Changing an antibody against a glutaredoxin family protein

The target is a glutaredoxin family protein from a Dehalococcoidia bacterium: MTDPDVVVYTQPHCAACSQVEHFLESRGVPFTLYDVSQDVAALNEIVSRGYMGTPVTRVGDRWVAGFRRKELESLLHDR

The starting antibody Fv, with its heavy (H:) and light (L:) chains each numbered sequentially, is: VH: EVQLLESGGGLVQPGGSLRLSCAASGFTISENPMNWVRQAPGKGLEWVSSIYGGDGSPYYADSVKGRFTISRDNSKNTLYLQMNSLRAEDTAVYYCAGFDAEDEEMVWGQGTTVTVSS VL: DIQMTQSPSSLSASVGDRVTITCRSSQRIFVFVNWYQQKPGKAPKLLIFVLSRRQSGVPSRFRGSGSETDFTLTISGLQPEDSATYYCQQNGGFPYTFGGGTKVEIK

Nothing here is measured, as all structures and outcomes are computed predictions.

What happens if the first mutant changes H:tyrosine 52 to phenylalanine and H:serine 57 to glycine, both in CDR-H2?

Prediction: The pair is predicted to be harmless, with no gain, so the start remains the running best. Phenylalanine rests against target Tyr51 as tyrosine does, suggesting that the ring matters more than its hydroxyl. Glycine gives up serine's hydrogen bond to target Glu71 at no evident net cost.

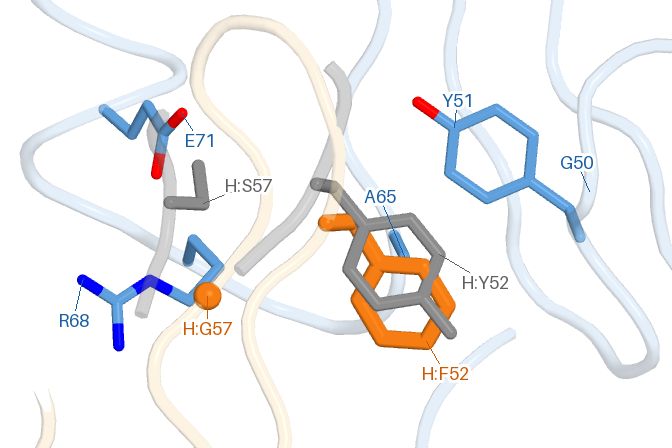
H:tyrosine 52 to phenylalanine and H:serine 57 to glycine near target Tyr51, Arg68 and Glu71, with old side chains gray, new ones orange and target residues blue. Throughout, dashed lines are the polar contacts of just the one model drawn; the text follows the consensus of the predictions, so the two can differ.

What about L:glycine 92 to aspartate, in CDR-L3?

Prediction: Predicted affinity is about the same, and the change is set aside. Glycine only grazes target Thr54, whereas aspartate forms a hydrogen bond with target Gln11. Several heavy chain contacts also shift, without adding up to an advantage.

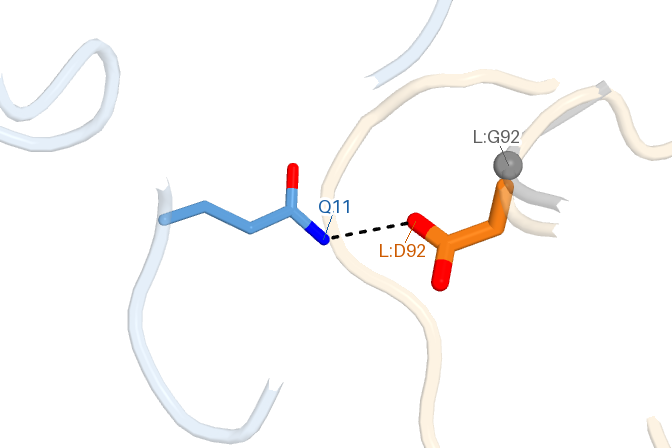
L:glycine 92 to aspartate beside target Gln11.

How does the design respond to H:proline 58 to isoleucine with H:alanine 101 to threonine?

Prediction: This mutant comes out level in the prediction and is not kept. H:Pro58 bonds to target Arg68 through its backbone, which isoleucine also does. In CDR-H3, the larger threonine retains alanine's contact with target Arg49 and reaches Ser48 too.

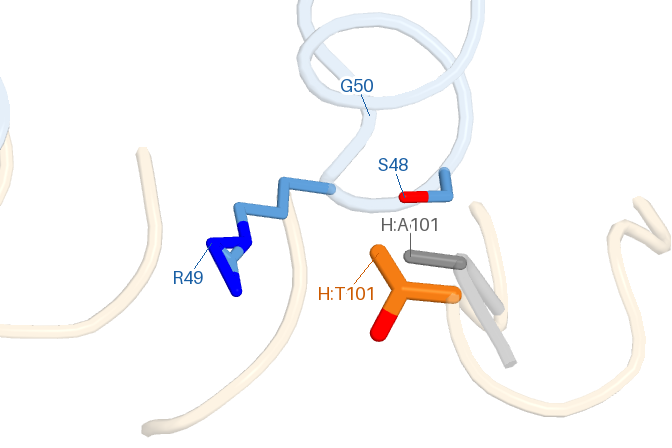
H:alanine 101 to threonine near target Ser48, Arg49 and Gly50.

What follows from changing L:phenylalanine 30 to asparagine and L:asparagine 91 to aspartate?

Prediction: Together they are predicted to impair binding, and both are dropped. Beforehand, L:Phe30 lies against target Gln11, Val36 and Ser37, and L:Asn91 against target Met52. The mutant cannot be placed reliably on the target, so its contacts are unknown. Losing an aromatic surface or putting a charge beside methionine could each be responsible.

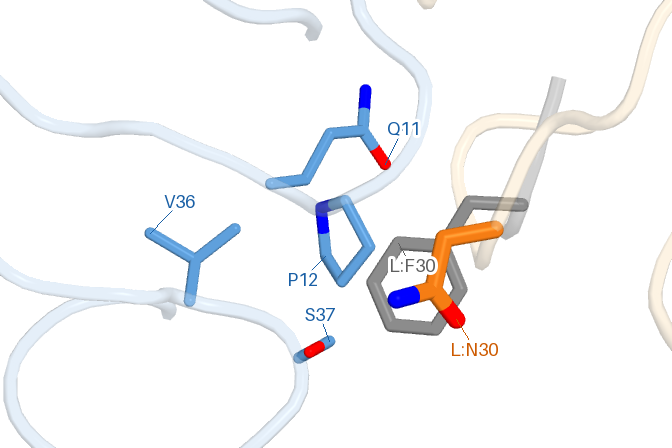
L:phenylalanine 30 to asparagine, with target Gln11, Val36 and Ser37.

Back in CDR-H2, what do H:glycine 54 to serine and H:aspartate 55 to glycine do?

Prediction: They are predicted to improve binding, and this mutant becomes the running best. Where glycine has no lasting contact, H:Ser54 meets target Arg62 and hydrogen bonds to the backbone of target Trp63. H:Asp55 sits close to the similarly negative target Glu71, while its replacement offers that residue a backbone hydrogen bond. Both new bonds and relief of repulsion plausibly help, though their shares cannot be separated.

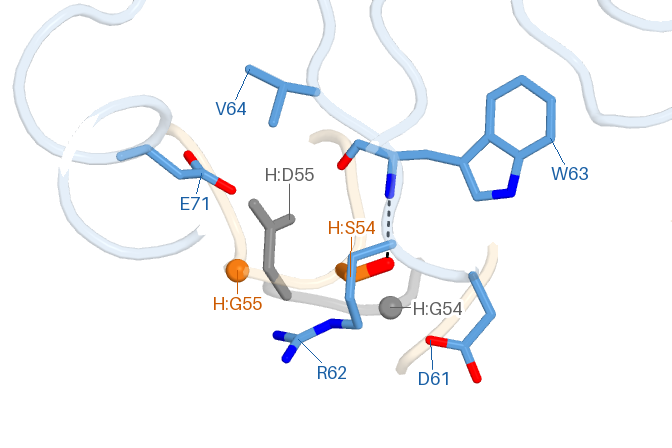
H:glycine 54 to serine and H:aspartate 55 to glycine near target Arg62, Trp63 and Glu71.

In CDR-H3, what is the effect of H:phenylalanine 99 to glutamate with H:glutamate 104 to arginine?

Prediction: Predicted affinity is far lower, so the running best stands. H:Phe99 covers target Arg49, Gly50 and Met52, and H:Glu104 touches target Ser48. No dependable arrangement of the complex emerges after the changes. Burying a carboxylate in place of the ring is a likely problem, but the charge reversal may also contribute.

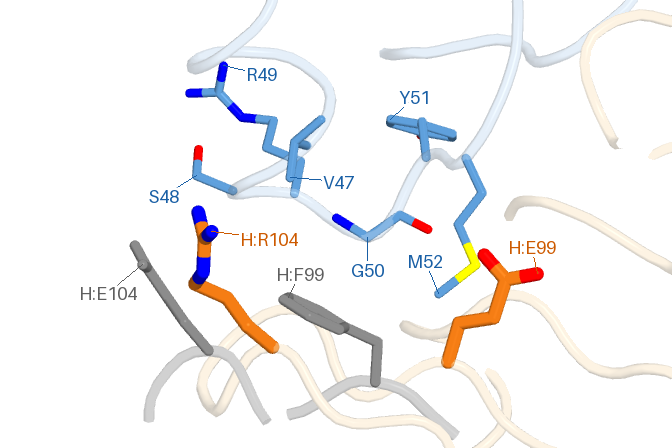
H:phenylalanine 99 to glutamate and H:glutamate 104 to arginine, with the target stretch from Val47 to Met52.

Does changing H:proline 58 to leucine and L:asparagine 34 to threonine make a difference?

Prediction: Predicted affinity is essentially unchanged, and neither is carried forward. The backbone bond to target Arg68 again survives the loss of proline. In CDR-L1, asparagine only brushes target Met52, so threonine probably loses little by making no consistent contact.

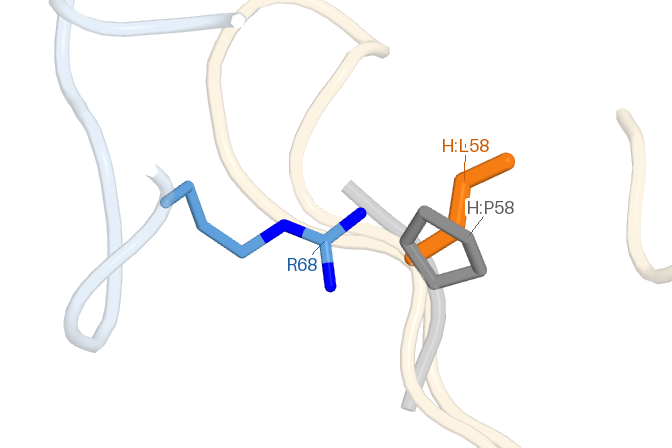
H:proline 58 to leucine beside target Arg68.

What comes of L:phenylalanine 32 to serine, in CDR-L1?

Prediction: The change is predicted to diminish binding and is discarded. The ring touches a broad target patch made of Gln11, Val36, Leu43, Met52, Gly53 and Thr54. Serine offers only a hydrogen bond to Gln11, which apparently cannot replace so much packing against a partly hydrophobic surface.

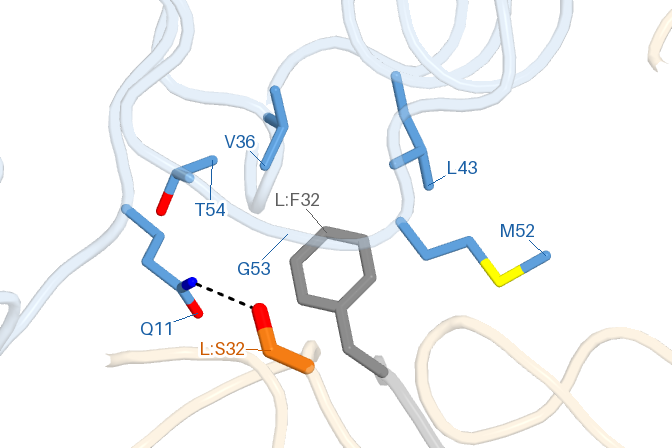
L:phenylalanine 32 to serine among target Gln11, Val36, Leu43 and Met52.

How does H:tyrosine 59 to arginine fare in CDR-H2?

Prediction: It comes out behind in the prediction, so tyrosine stays. Tyrosine hydrogen bonds to the backbone of target Ala65 and leans on target Arg68. Arginine still touches Arg68, but loses that bond and brings two positive charges together. Both effects probably count against it.

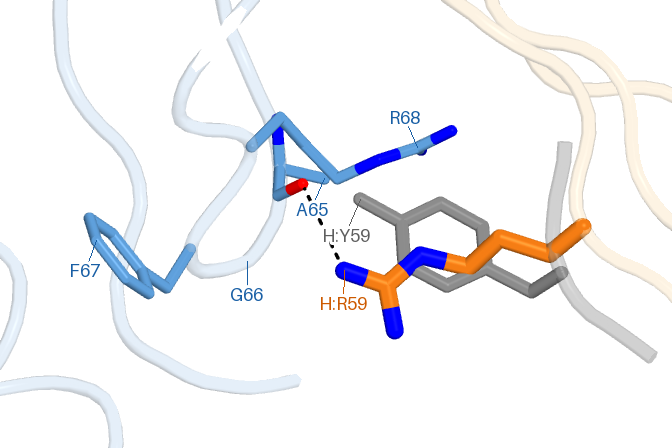
H:tyrosine 59 to arginine near target Ala65 and Arg68.

What happens with H:phenylalanine 99 to tryptophan?

Prediction: This single change is predicted to boost binding and joins the running best. Tryptophan preserves the contacts with target Arg49, Gly50 and Met52 and adds a hydrogen bond to the backbone of target Ser48. Its ring NH is a donor that phenylalanine lacks, so the benefit seems to come from adding a polar bond while keeping an aromatic face.

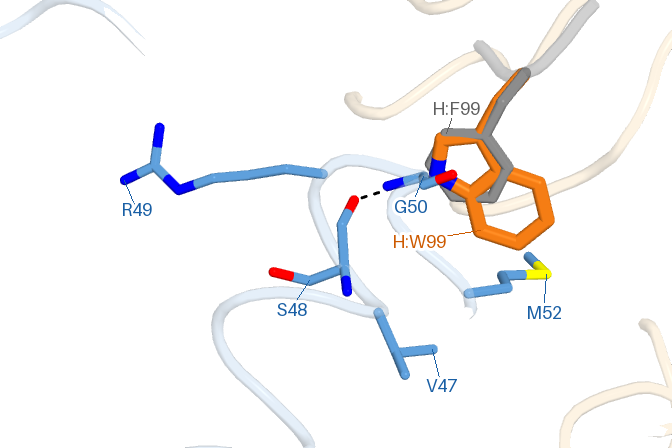
H:phenylalanine 99 to tryptophan near target Ser48, Arg49, Gly50 and Met52.

And what of H:serine 57 to proline?

Prediction: Proline is predicted to be harmful and is not adopted. In the running best, serine touches target Arg68 and bonds to target Glu71 through both backbone and side chain. Proline touches both residues but has neither a backbone NH nor a hydroxyl. Since glycine is tolerated in the first mutant, albeit in an earlier version of the loop, the missing NH or the added rigidity is the likelier cause.

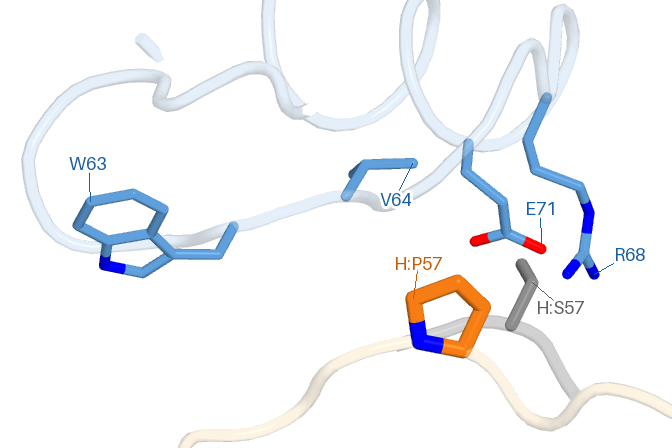
H:serine 57 to proline near target Arg68 and Glu71.

Where do H:glycine 53 to proline and L:asparagine 91 to serine leave the design?

Prediction: The mutant comes out ahead in the prediction, and both changes enter the running best. H:Pro53, like glycine, only skims target Tyr51. L:Ser91 stays against target Met52 and gains a hydrogen bond to its backbone. That bond is the visible difference, but proline might also steady CDR-H2, so the credit belongs to the pair.

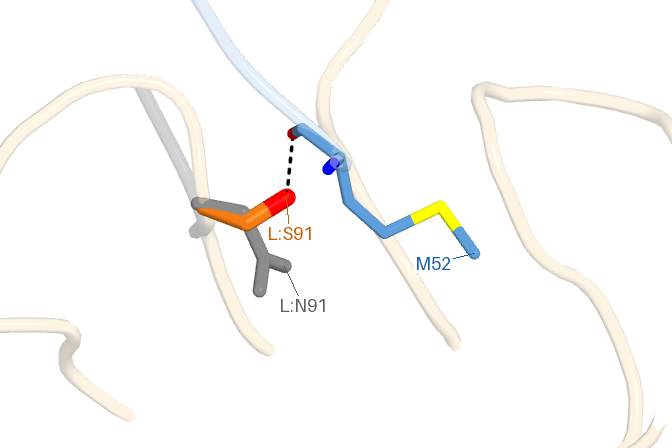
L:asparagine 91 to serine beside target Met52.

What if CDR-L1 takes both L:arginine 28 to histidine and L:phenylalanine 32 to tyrosine?

Prediction: Predicted affinity is lower, and neither is retained. Arginine lies against target His13 and hydrogen bonds to it, while the shorter histidine scarcely reaches it. Tyrosine gains bonds to target Gln11 and Thr54 but loses contact with Leu43. Either loss might outweigh the new bonds.

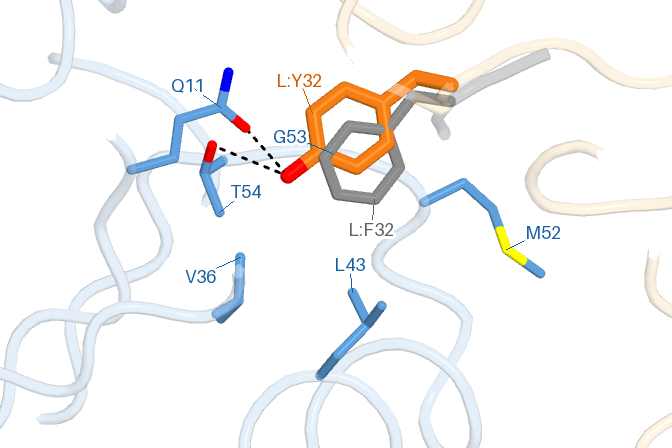
L:phenylalanine 32 to tyrosine among target Gln11, Leu43, Met52 and Thr54.

What results from pairing H:aspartate 103 to threonine with L:glycine 92 to aspartate?

Prediction: The combination is predicted to be helpful and becomes the running best. L:Asp92 again bonds to target Gln11, replacing glycine's faint contacts with target Met52 and Thr54. Neither H:Asp103 nor its replacement makes steady contact with the target. Because the light chain change alone is neutral in the starting design, the contacts do not fully explain this result. The threonine or the changes accumulated since may matter.

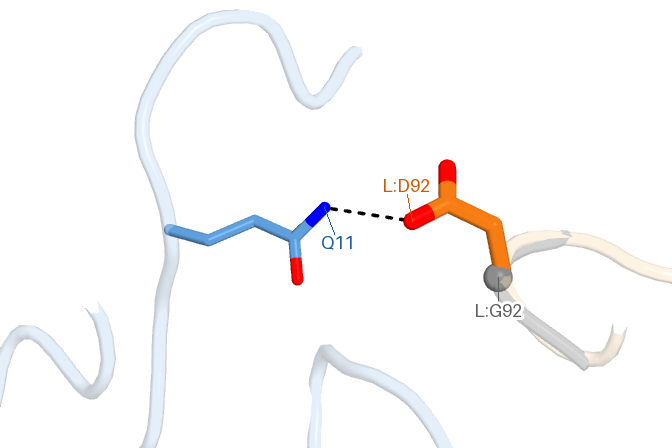
L:glycine 92 to aspartate next to target Gln11.

How do H:alanine 101 to threonine and H:glutamate 104 to leucine work out in CDR-H3?

Prediction: They are predicted to impair binding, leaving the running best as it is. Threonine sits more firmly against target Arg49 than alanine does, while H:Trp99 loses its contact there. Leucine touches target Ser48 as glutamate does. Threonine, tolerated earlier alongside H:Phe99, may crowd the tryptophan, or the lost negative charge may matter.

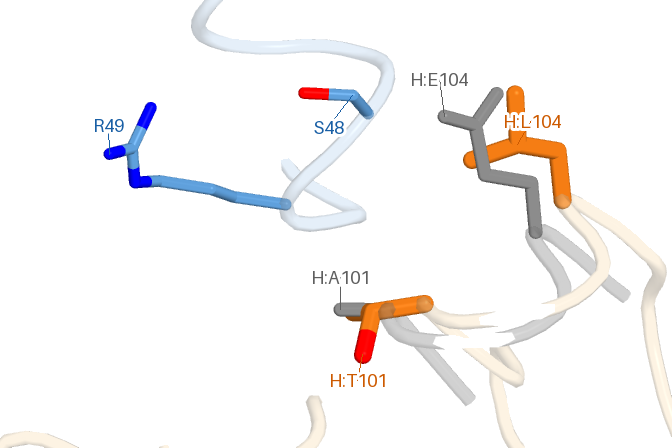
H:alanine 101 to threonine and H:glutamate 104 to leucine near target Ser48 and Arg49.

The best design overall carries H:Pro53, H:Ser54, H:Gly55, H:Trp99, H:Thr103, L:Ser91 and L:Asp92. It comes out far ahead of the start in the prediction, with a confidently modelled interface.

Its sequence is: VH: EVQLLESGGGLVQPGGSLRLSCAASGFTISENPMNWVRQAPGKGLEWVSSIYPSGGSPYYADSVKGRFTISRDNSKNTLYLQMNSLRAEDTAVYYCAGWDAETEEMVWGQGTTVTVSS VL: DIQMTQSPSSLSASVGDRVTITCRSSQRIFVFVNWYQQKPGKAPKLLIFVLSRRQSGVPSRFRGSGSETDFTLTISGLQPEDSATYYCQQSDGFPYTFGGGTKVEIK

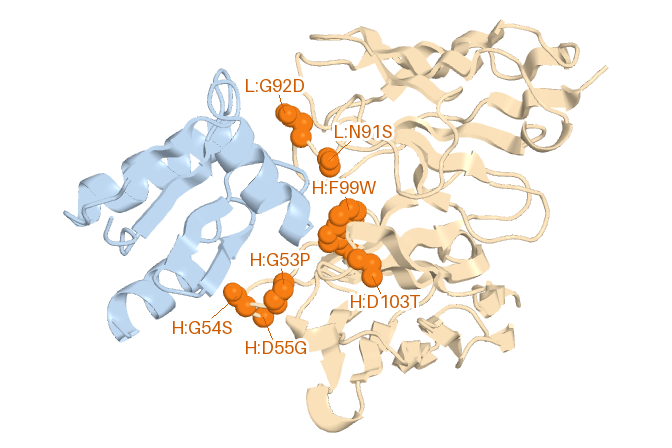
The whole final complex, with the target pale blue, the binder pale orange and side chains that differ from the start as orange spheres.

Against this target, the predictions favor aromatic side chains around Met52. L:Phe32 covers the patch reaching to target Leu43, and H:Trp99 combines packing with a bond to target Ser48. L:Phe30, L:Phe49 and L:Val50 extend the nonpolar contact to target Val36 and Val47. Along target Ala65 and Arg68, tyrosine is favored over arginine at H:59.

The predictions also favor designs with small polar residues that reach the target's backbone, as H:Ser54 and L:Ser91 do, although each arrives with a second change. Near target Glu71, they favor an uncharged CDR-H2 with backbone donors available, while H:58 tolerates several nonpolar side chains. L:Arg28 and L:Asp92 supply polar partners for target His13 and Gln11.

The things to avoid, according to the predictions, are like charges beside target Arg68 or Glu71, proline at H:57, and small or charged replacements for the central rings. An extra hydrogen bond looks most useful when the existing packing stays in place.